Scientist: A tryptophan on one of the target's helices stands out, with several binder side chains gathered around it. The target is a nuclease-like protein from Blastococcus colisei, possibly just one domain.

Target: MTLGTATTATVRLARGTKPIDWLRLVSAAAAQIHDWAATTEGRRRTGLALQSLDREAWQVARHIRLPDGGHADHLASGPTGGYLLNSRAWHGVVTVDHKGATITPDRRPEAAWTARGQHCSLAPAAAALGRTASAAGSRLPAPRAVVVIWGTFPERLALSGGITYVAGDHLVEWLSGQTRRPHHRFLREPVSGDHVDPVLARSLA

Starting minibinder, two helices joined by a loop: DERFKKFIKKIKKKAIKLIDEALKLNSKFEKFEDDDDLSSISDKEYEELLKEQDKVKEQFDELVEEFEKEIKKFEKEEK

Predicted starting complex, target first:
């Protein structure tokens, strides 16, 4: 996610705009600031939660460079498979439907909004990592796209648009409780190619 | 009309300043995210960045509120 780049350009380029259009621009910038804060807080909380995973069985990497030039918060790989994780500490009640995650702010239900970007970026990114790995000879499945919600998420677990949404306080239990699956191992030290997935190594570089 | 144009210029200037502050803070967060040795970074340093982030968020919210109030005044005075 590119904080402020599109918002800054919009604010600087807007000319001859009606007062209501200026309010919409400034409000959109505020929404981006709020999402930025939710991303930062969510990433921190997920990172702390993932520390409880068995380090002998799991590898966790941060700030994953994606094929589209963006980044994902974490990649976790262990006995139940690989998981590409983005996190959000949204303020309000989160519900998931076919459009994605809708956040209804406390005491302002009319300000509800839908985080459609999760469908447009994370699921395709996870699939792209799998395709790159397949082209390099890997037979391992693509990592699963997961959005971790640190806030009020009554459903606790939902699937939409190829993304699994999971409550943050359930994340580690959920990761460990999945069916066992083959998984990628990250390159941390020079090792033979038999033990390292070159796609994940490139994603971490 | 001229009063409103001056107000819009003021709001735009404040918004750009706050966005610039947010971008500088994000650069600091990204340095933490790129550092493989998280144990070398104190929790207090990260929490201070979170407090600065909250301050930028609050200042931006105040800016939106100020703008909303001025728009309502402008609409009341509309002929």
């Amino acid at each position: 996610m590119t904080l402020g780049t599109a918002t800054t350009a919009t604010v600087r380029l807007a000319r001859g705009t009606k007062p209501i259009d200026w309010l919409r621009l400034v409000s959109a910038a505020a929404a981006q600031i709020h999402d930025w804060a939710a991303t930062t807080e969510g990433r921190r909380r997920t990172g702390l939660a993932l520390q409880s995973l068995d380090r002998e069985a799991w590898q966790v990497a941060r700030h994953i460079r994606l094929p589209d030039g963006g980044h994902a918060d974490h990649l976790a790989s262990g006995p139940t498979g690989g998981y590409l994780l983005n996190s959000r500490a949204w303020h309000g009640v989160v519900t998931v439907d076919h459009k994605g995650a809708t956040i209804t702010p406390d005491r302002r239900p009319e300000a509800a909004w839908t985080a459609r970007g999760q469908h447009c970026s994370l699921a395709p990114a996870a699939a792209a990592l799998g395709r790159t790995a397949s082209a390099a000879g890997s037979r391992l499945p693509a990592p699963r796209a997961v959005v971790v919600i640190w806030g009020t998420f009554p459903e606790r677990l939902a699937l939409s648009g190829g993304i699994t949404y999971v409550a943050g306080d359930h994340l580690v239990e959920w990761l460990s409780g999945q069916t066992r699956r083959p998984h990628h191992r990250f390159l941390r030290e020079p090792v033979s190619g038999d033990h390292v997935d070159p796609v994940l190594a490139r994603s971490l570089a | 009309d001229e009063r409103f144009k001056k107000f819009i210029k003021k709001i735009k200037k404040k918004a750009i300043k706050l966005i610039d502050e947010a971008l500088k803070l994000n650069s600091k967060f990204e340095k933490f995210e790129d550092d493989d040795d998280l144990s070398s970074i104190s929790d207090k340093e990260y929490e201070e960045l979170l407090k600065e982030q909250d301050k930028v968020k609050e200042q931006f919210d105040e800016l939106v509120e100020e703008f909303e109030k001025e728009i309502k005044k402008f609409e009341k005075e509309e002929k």

Colleague: That is the target's W36. All the complexes here are models, so both structures and binding outcomes are predictions rather than measurements.

Scientist: What's the likely effect of I16L/D61N?

Colleague: Likely a large loss in binding. Binder L16, in the first helix, still rests against target V11 and R12. N61, in the second, keeps its hydrogen bond to target H34 but packs less against it. Altered shape or lost charge could be responsible.

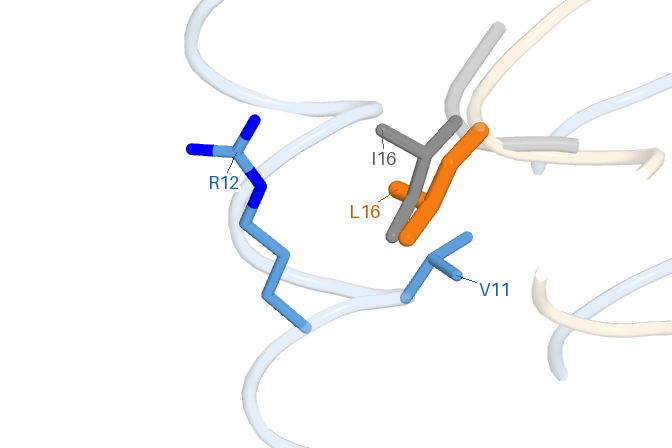
I16L beside target V11 and R12, with the old side chain gray, the new one orange and the target's residues blue. Here and below, any dashes link polar atoms that lie close in one sampled model; the text follows the consensus of the predictions, so the two can differ.

Scientist: Would I regret ordering K24E/Y46F/E68K?

Colleague: No, predicted binding improves, making this mutant the running best. Binder F46, in the second helix, lies against target R44 as tyrosine did, so the hydroxyl seems dispensable. K68 still touches target L23, and position 24 remains without a steady partner. The loop's D36 gains a salt bridge to target R62 as binder E33 loses one. No single substitution can claim the gain.

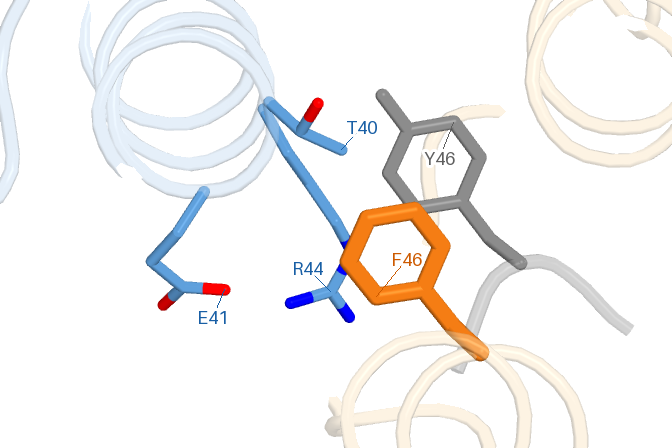
Y46F with target T40, E41 and R44.

Scientist: Weaker or stronger with I8M/F46W?

Colleague: Neither, by prediction, so the running best stays. Binder M8 covers target W22 as isoleucine did. W46 keeps target R44, reaches T40 and hydrogen-bonds to E41, yet these extra contacts bring no net gain.

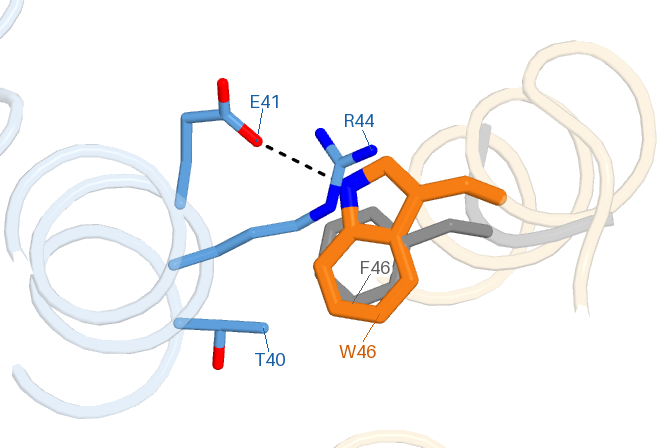
F46W with target T40, E41 and R44.

Scientist: What would F4W/Q53Y do?

Colleague: Likely weaken binding sharply, and the mutant has no reliable modeled placement. In the running best, binder F4 rests on target P19, while Q53 lies against target W36 and A37 and hydrogen-bonds to T40. Larger rings may not fit, but that is an inference.

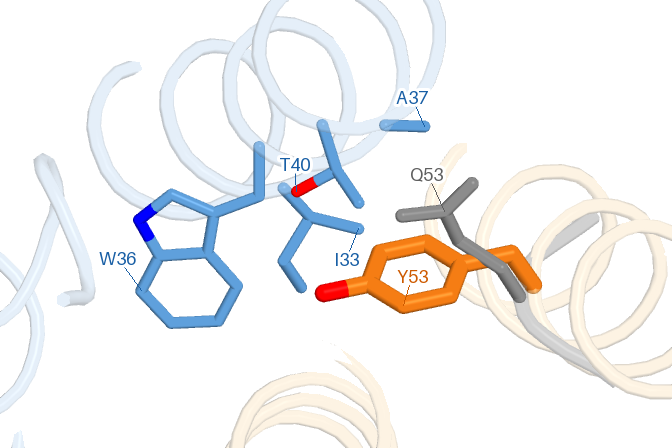
Q53Y with target I33, W36, A37 and T40.

Scientist: Is F29Y/L38Q/L63F an order I'd regret?

Colleague: Probably; predicted binding is far worse, again without a trustworthy pose. Beforehand, binder F29 covers target W36 and T40, the loop's L38 touches target G47, and L63 has no steady partner. Added polarity at 29 or 38 might disturb nonpolar packing.

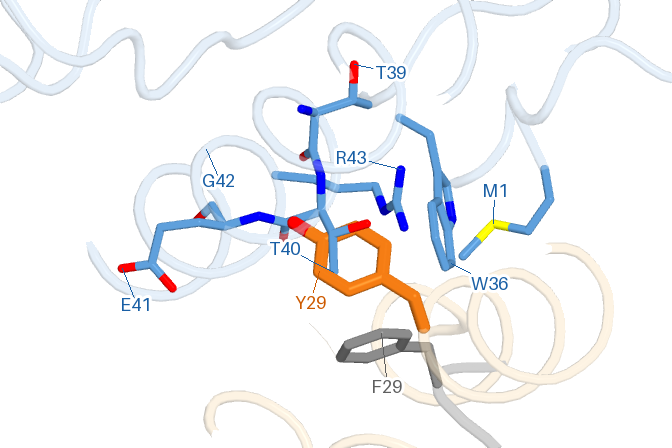
F29Y, laid onto the earlier design's pose, with target residues including W36, T40 and R43.

Scientist: Is the binder weaker or stronger with A15Y/L38Y?

Colleague: Predicted stronger, and both substitutions carry forward. Binder A15, in the first helix, had no lasting contact, whereas tyrosine reaches target L13, V26 and A29. In the loop, Y38 keeps target G47 and adds L48. Both rings plausibly cover nonpolar surface that the smaller residues left open.

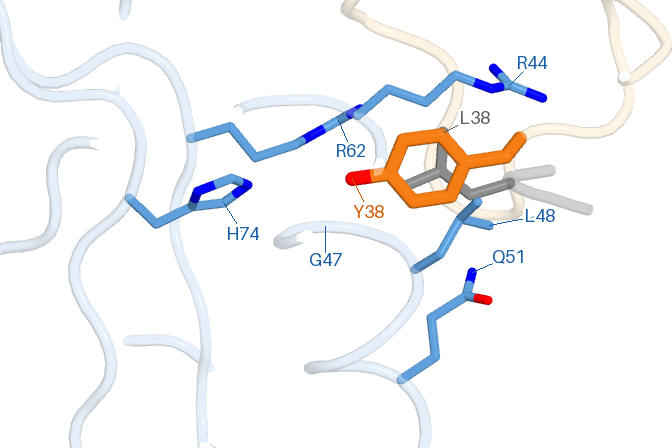
L38Y with target residues including R44, G47 and L48.

Scientist: What should I expect from F4A/A22L/D36W?

Colleague: A large predicted loss. Binder A4 no longer reaches target P19, although L22 adds target I33 to its contact with W36. The binder's new W36 trades a salt bridge with target R62 for packing against G47, L48 and R62. The added bulk apparently cannot make up for what is lost.

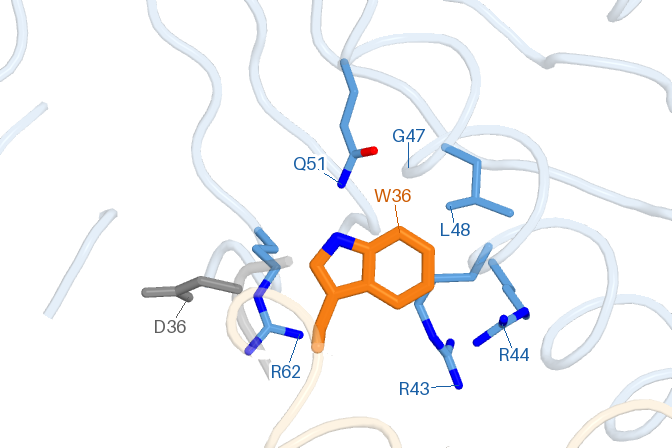
D36W, with the old binder laid onto the new pose, near target G47, L48 and R62.

Scientist: Would I be sorry to order D35H/V64R?

Colleague: Probably; modeled binding falls steeply. Binder D35 made a backbone hydrogen bond with target R62, which histidine hardly grazes, and neighboring D34 and D36 lose their links to that arginine too. In the second helix, R64 meets target S27 instead of V26, giving up a nonpolar pairing.

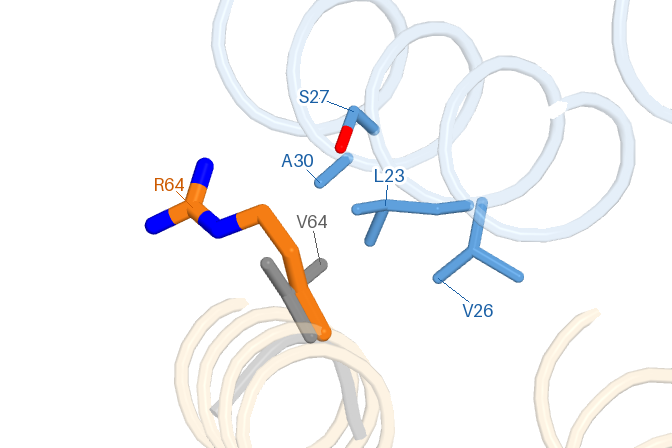
V64R with target L23, V26, S27 and A30.

Scientist: Weaker or stronger with F29D/K57L/V64L?

Colleague: Much weaker, in the prediction. Binder D29 gains hydrogen bonds to target W36 and T40 and a salt bridge to R43, but no ring now covers that tryptophan from this position. L57 adds target A37 to I33 and H34, while L64 shifts from target V26 to S27. The new polar bonds may be poor compensation for lost nonpolar packing.

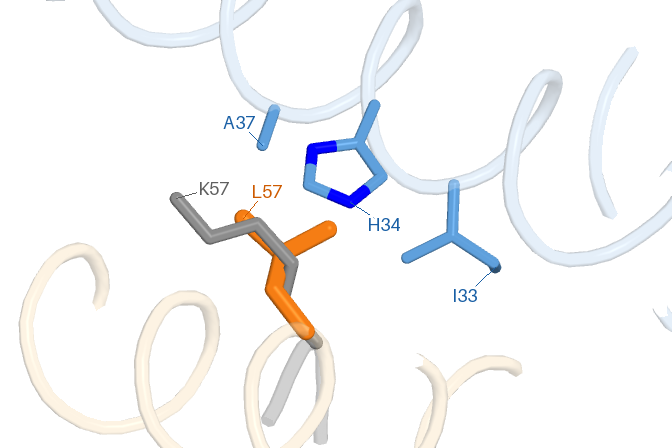
K57L with target I33, H34 and A37.

Scientist: What's the likely effect of D34L/F46W/L63W?

Colleague: Likely a gain in binding, so this becomes the running best. Binder L34 preserves the backbone hydrogen bond with target R62. W46 adds a hydrogen bond to target E41, and binder W63 extends from target V26 to A29. F46W gave no net benefit alongside I8M, so the other substitutions may matter, though none is isolated.

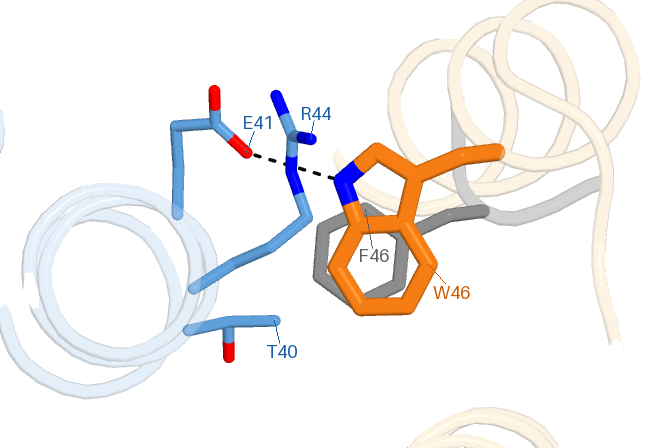
F46W with target T40, E41 and R44.

Scientist: Would ordering A22S/Y38E/K57R be a mistake?

Colleague: Probably; predicted binding is much worse, and the placement is uncertain. In the running best, binder A22 touches target W36, Y38 lies on R44, and K57 meets H34 and A37. Polarity beside the tryptophan or removal of the loop's ring might hurt, but no dependable new contacts show why.

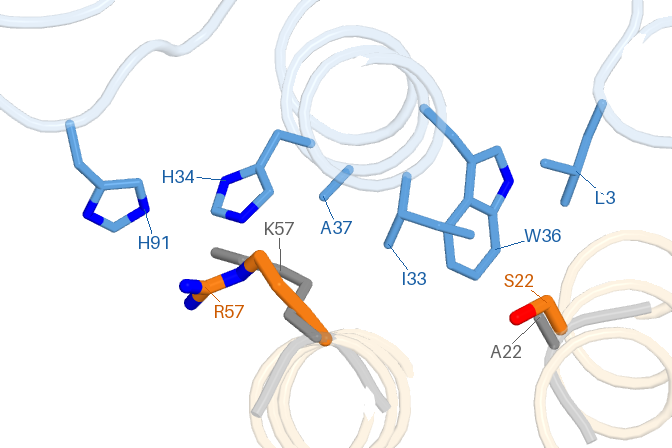
K57R and A22S with target residues including H34, W36 and A37.

Scientist: Stronger or weaker with I8Q/W46F/F60M?

Colleague: Predicted far weaker. Binder Q8 still meets target W22, but brings a polar amide to a hydrophobic contact. F46 cannot donate tryptophan's hydrogen bond to target E41. M60 retains target A30 and I33 and adds A29, though a flexible chain may fill that space less well than a ring.

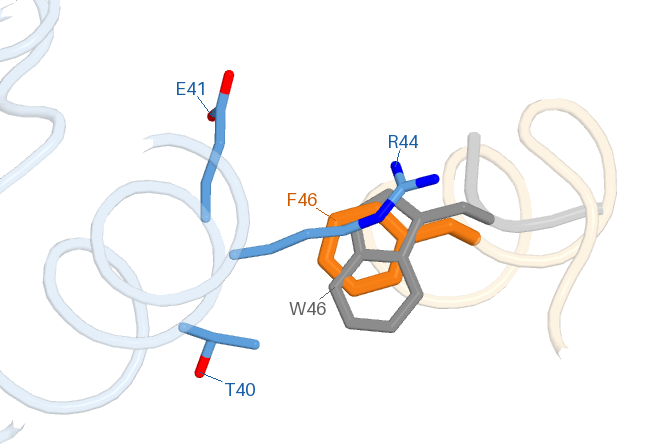
W46F with target T40, E41 and R44.

Scientist: How is K12N/Q53L likely to affect binding?

Colleague: Likely a major loss. Binder K12 stretches across target A14 and W22, while the shorter asparagine only brushes V11. L53 stays against target W36 and A37 but cannot hydrogen-bond to T40. The binder's contacts from 34 and 36 to target R62 also disappear.

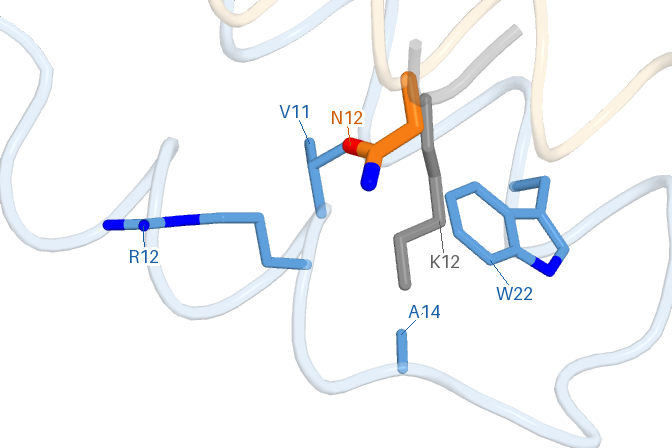
K12N with target V11, R12, A14 and W22.

Scientist: Would I regret I8Q/W46F/E58Y?

Colleague: Probably; computed binding drops sharply. Binder Q8 stays on target W22 and hydrogen-bonds to the backbone of T17, F46 again loses the hydrogen bond to target E41, and position 58 has no steady contact either way. Two weaker mutants share I8Q/W46F, which implicates that pair without separating its members.

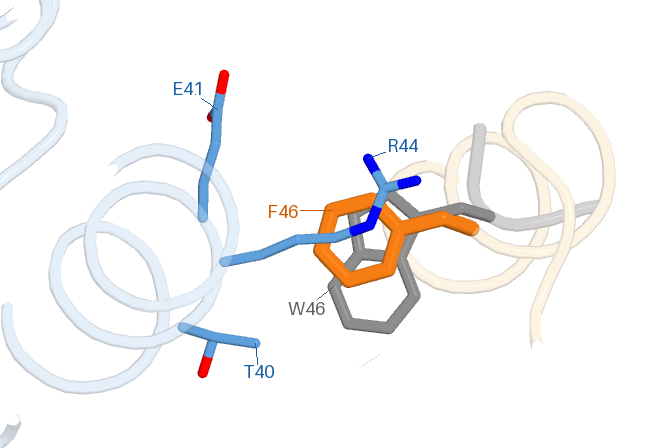
W46F with target T40, E41 and R44.

Scientist: Weaker or stronger with I8L/L23Y?

Colleague: Neither, as modeled, so these are not kept. Binder L8 still covers target W22, and Y23, further along the first helix, takes over leucine's contact with target L3. Both positions seem to accept another hydrophobic shape.

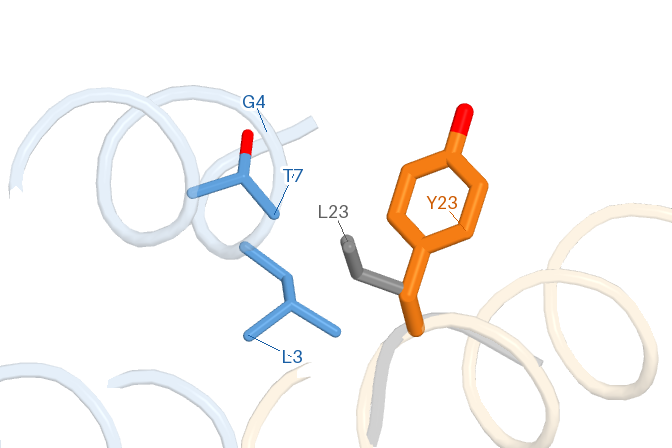
L23Y with target L3, G4 and T7.

Scientist: What's the likely result of E33Q/D36F/L50G?

Colleague: Likely a severe loss of binding. Binder Q33 gives up the salt bridge to target R43 and hydrogen-bonds to H63 instead. F36 loses aspartate's backbone hydrogen bond with target Q51 and scarcely reaches R62. G50 abandons the packing against target E41 and may destabilize the second helix. Binder N26 and F29 also stop packing against target W36.

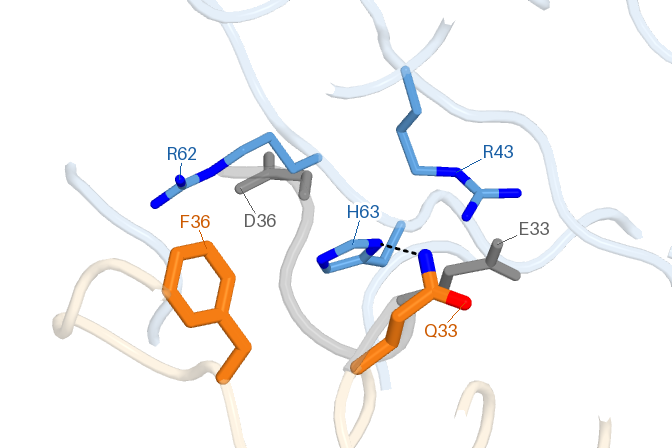
E33Q and D36F, with the old binder laid onto the new pose, near target R43, R62 and H63.

Scientist: Which design comes out best overall?

Colleague: The one carrying A15Y/K24E/D34L/L38Y/Y46W/L63W/E68K relative to the start. It is predicted to bind far better than the starting design, with a confidently modeled interface.

Final sequence: DERFKKFIKKIKKKYIKLIDEALELNSKFEKFELDDDYSSISDKEWEELLKEQDKVKEQFDEWVEEFKKEIKKFEKEEK

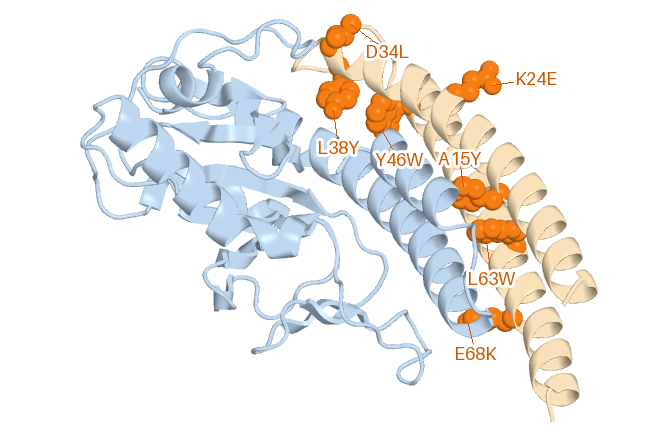
The final complex, with the target pale blue, the binder pale orange and side chains that differ from the start as orange spheres.

Scientist: So what does this target want from a binder?

Colleague: The predictions favor broad nonpolar coverage with a few well-placed polar bonds. Around target W36, keep binder A22, L25 and F29, plus the hydrogen-bonding N26 and Q53. Target W22 suits binder F4, F67, a long K12 and a hydrophobic residue at 8. Binder Y15, F60, W63 and V64 cover the stretch from target V26 to I33, with K57 and D61 beside target H34. Near target R44, the predictions favor aromatics at binder 38 and 46, and near R43 and R62, acidic E33 and D36.

They disfavor polar replacements at binder 8, 22, 29 and 38, shortening 4, 12 or 50, bulky rings at 36, and losing Q53's hydrogen bond. Every mutant combines substitutions, so each of these preferences remains an inference.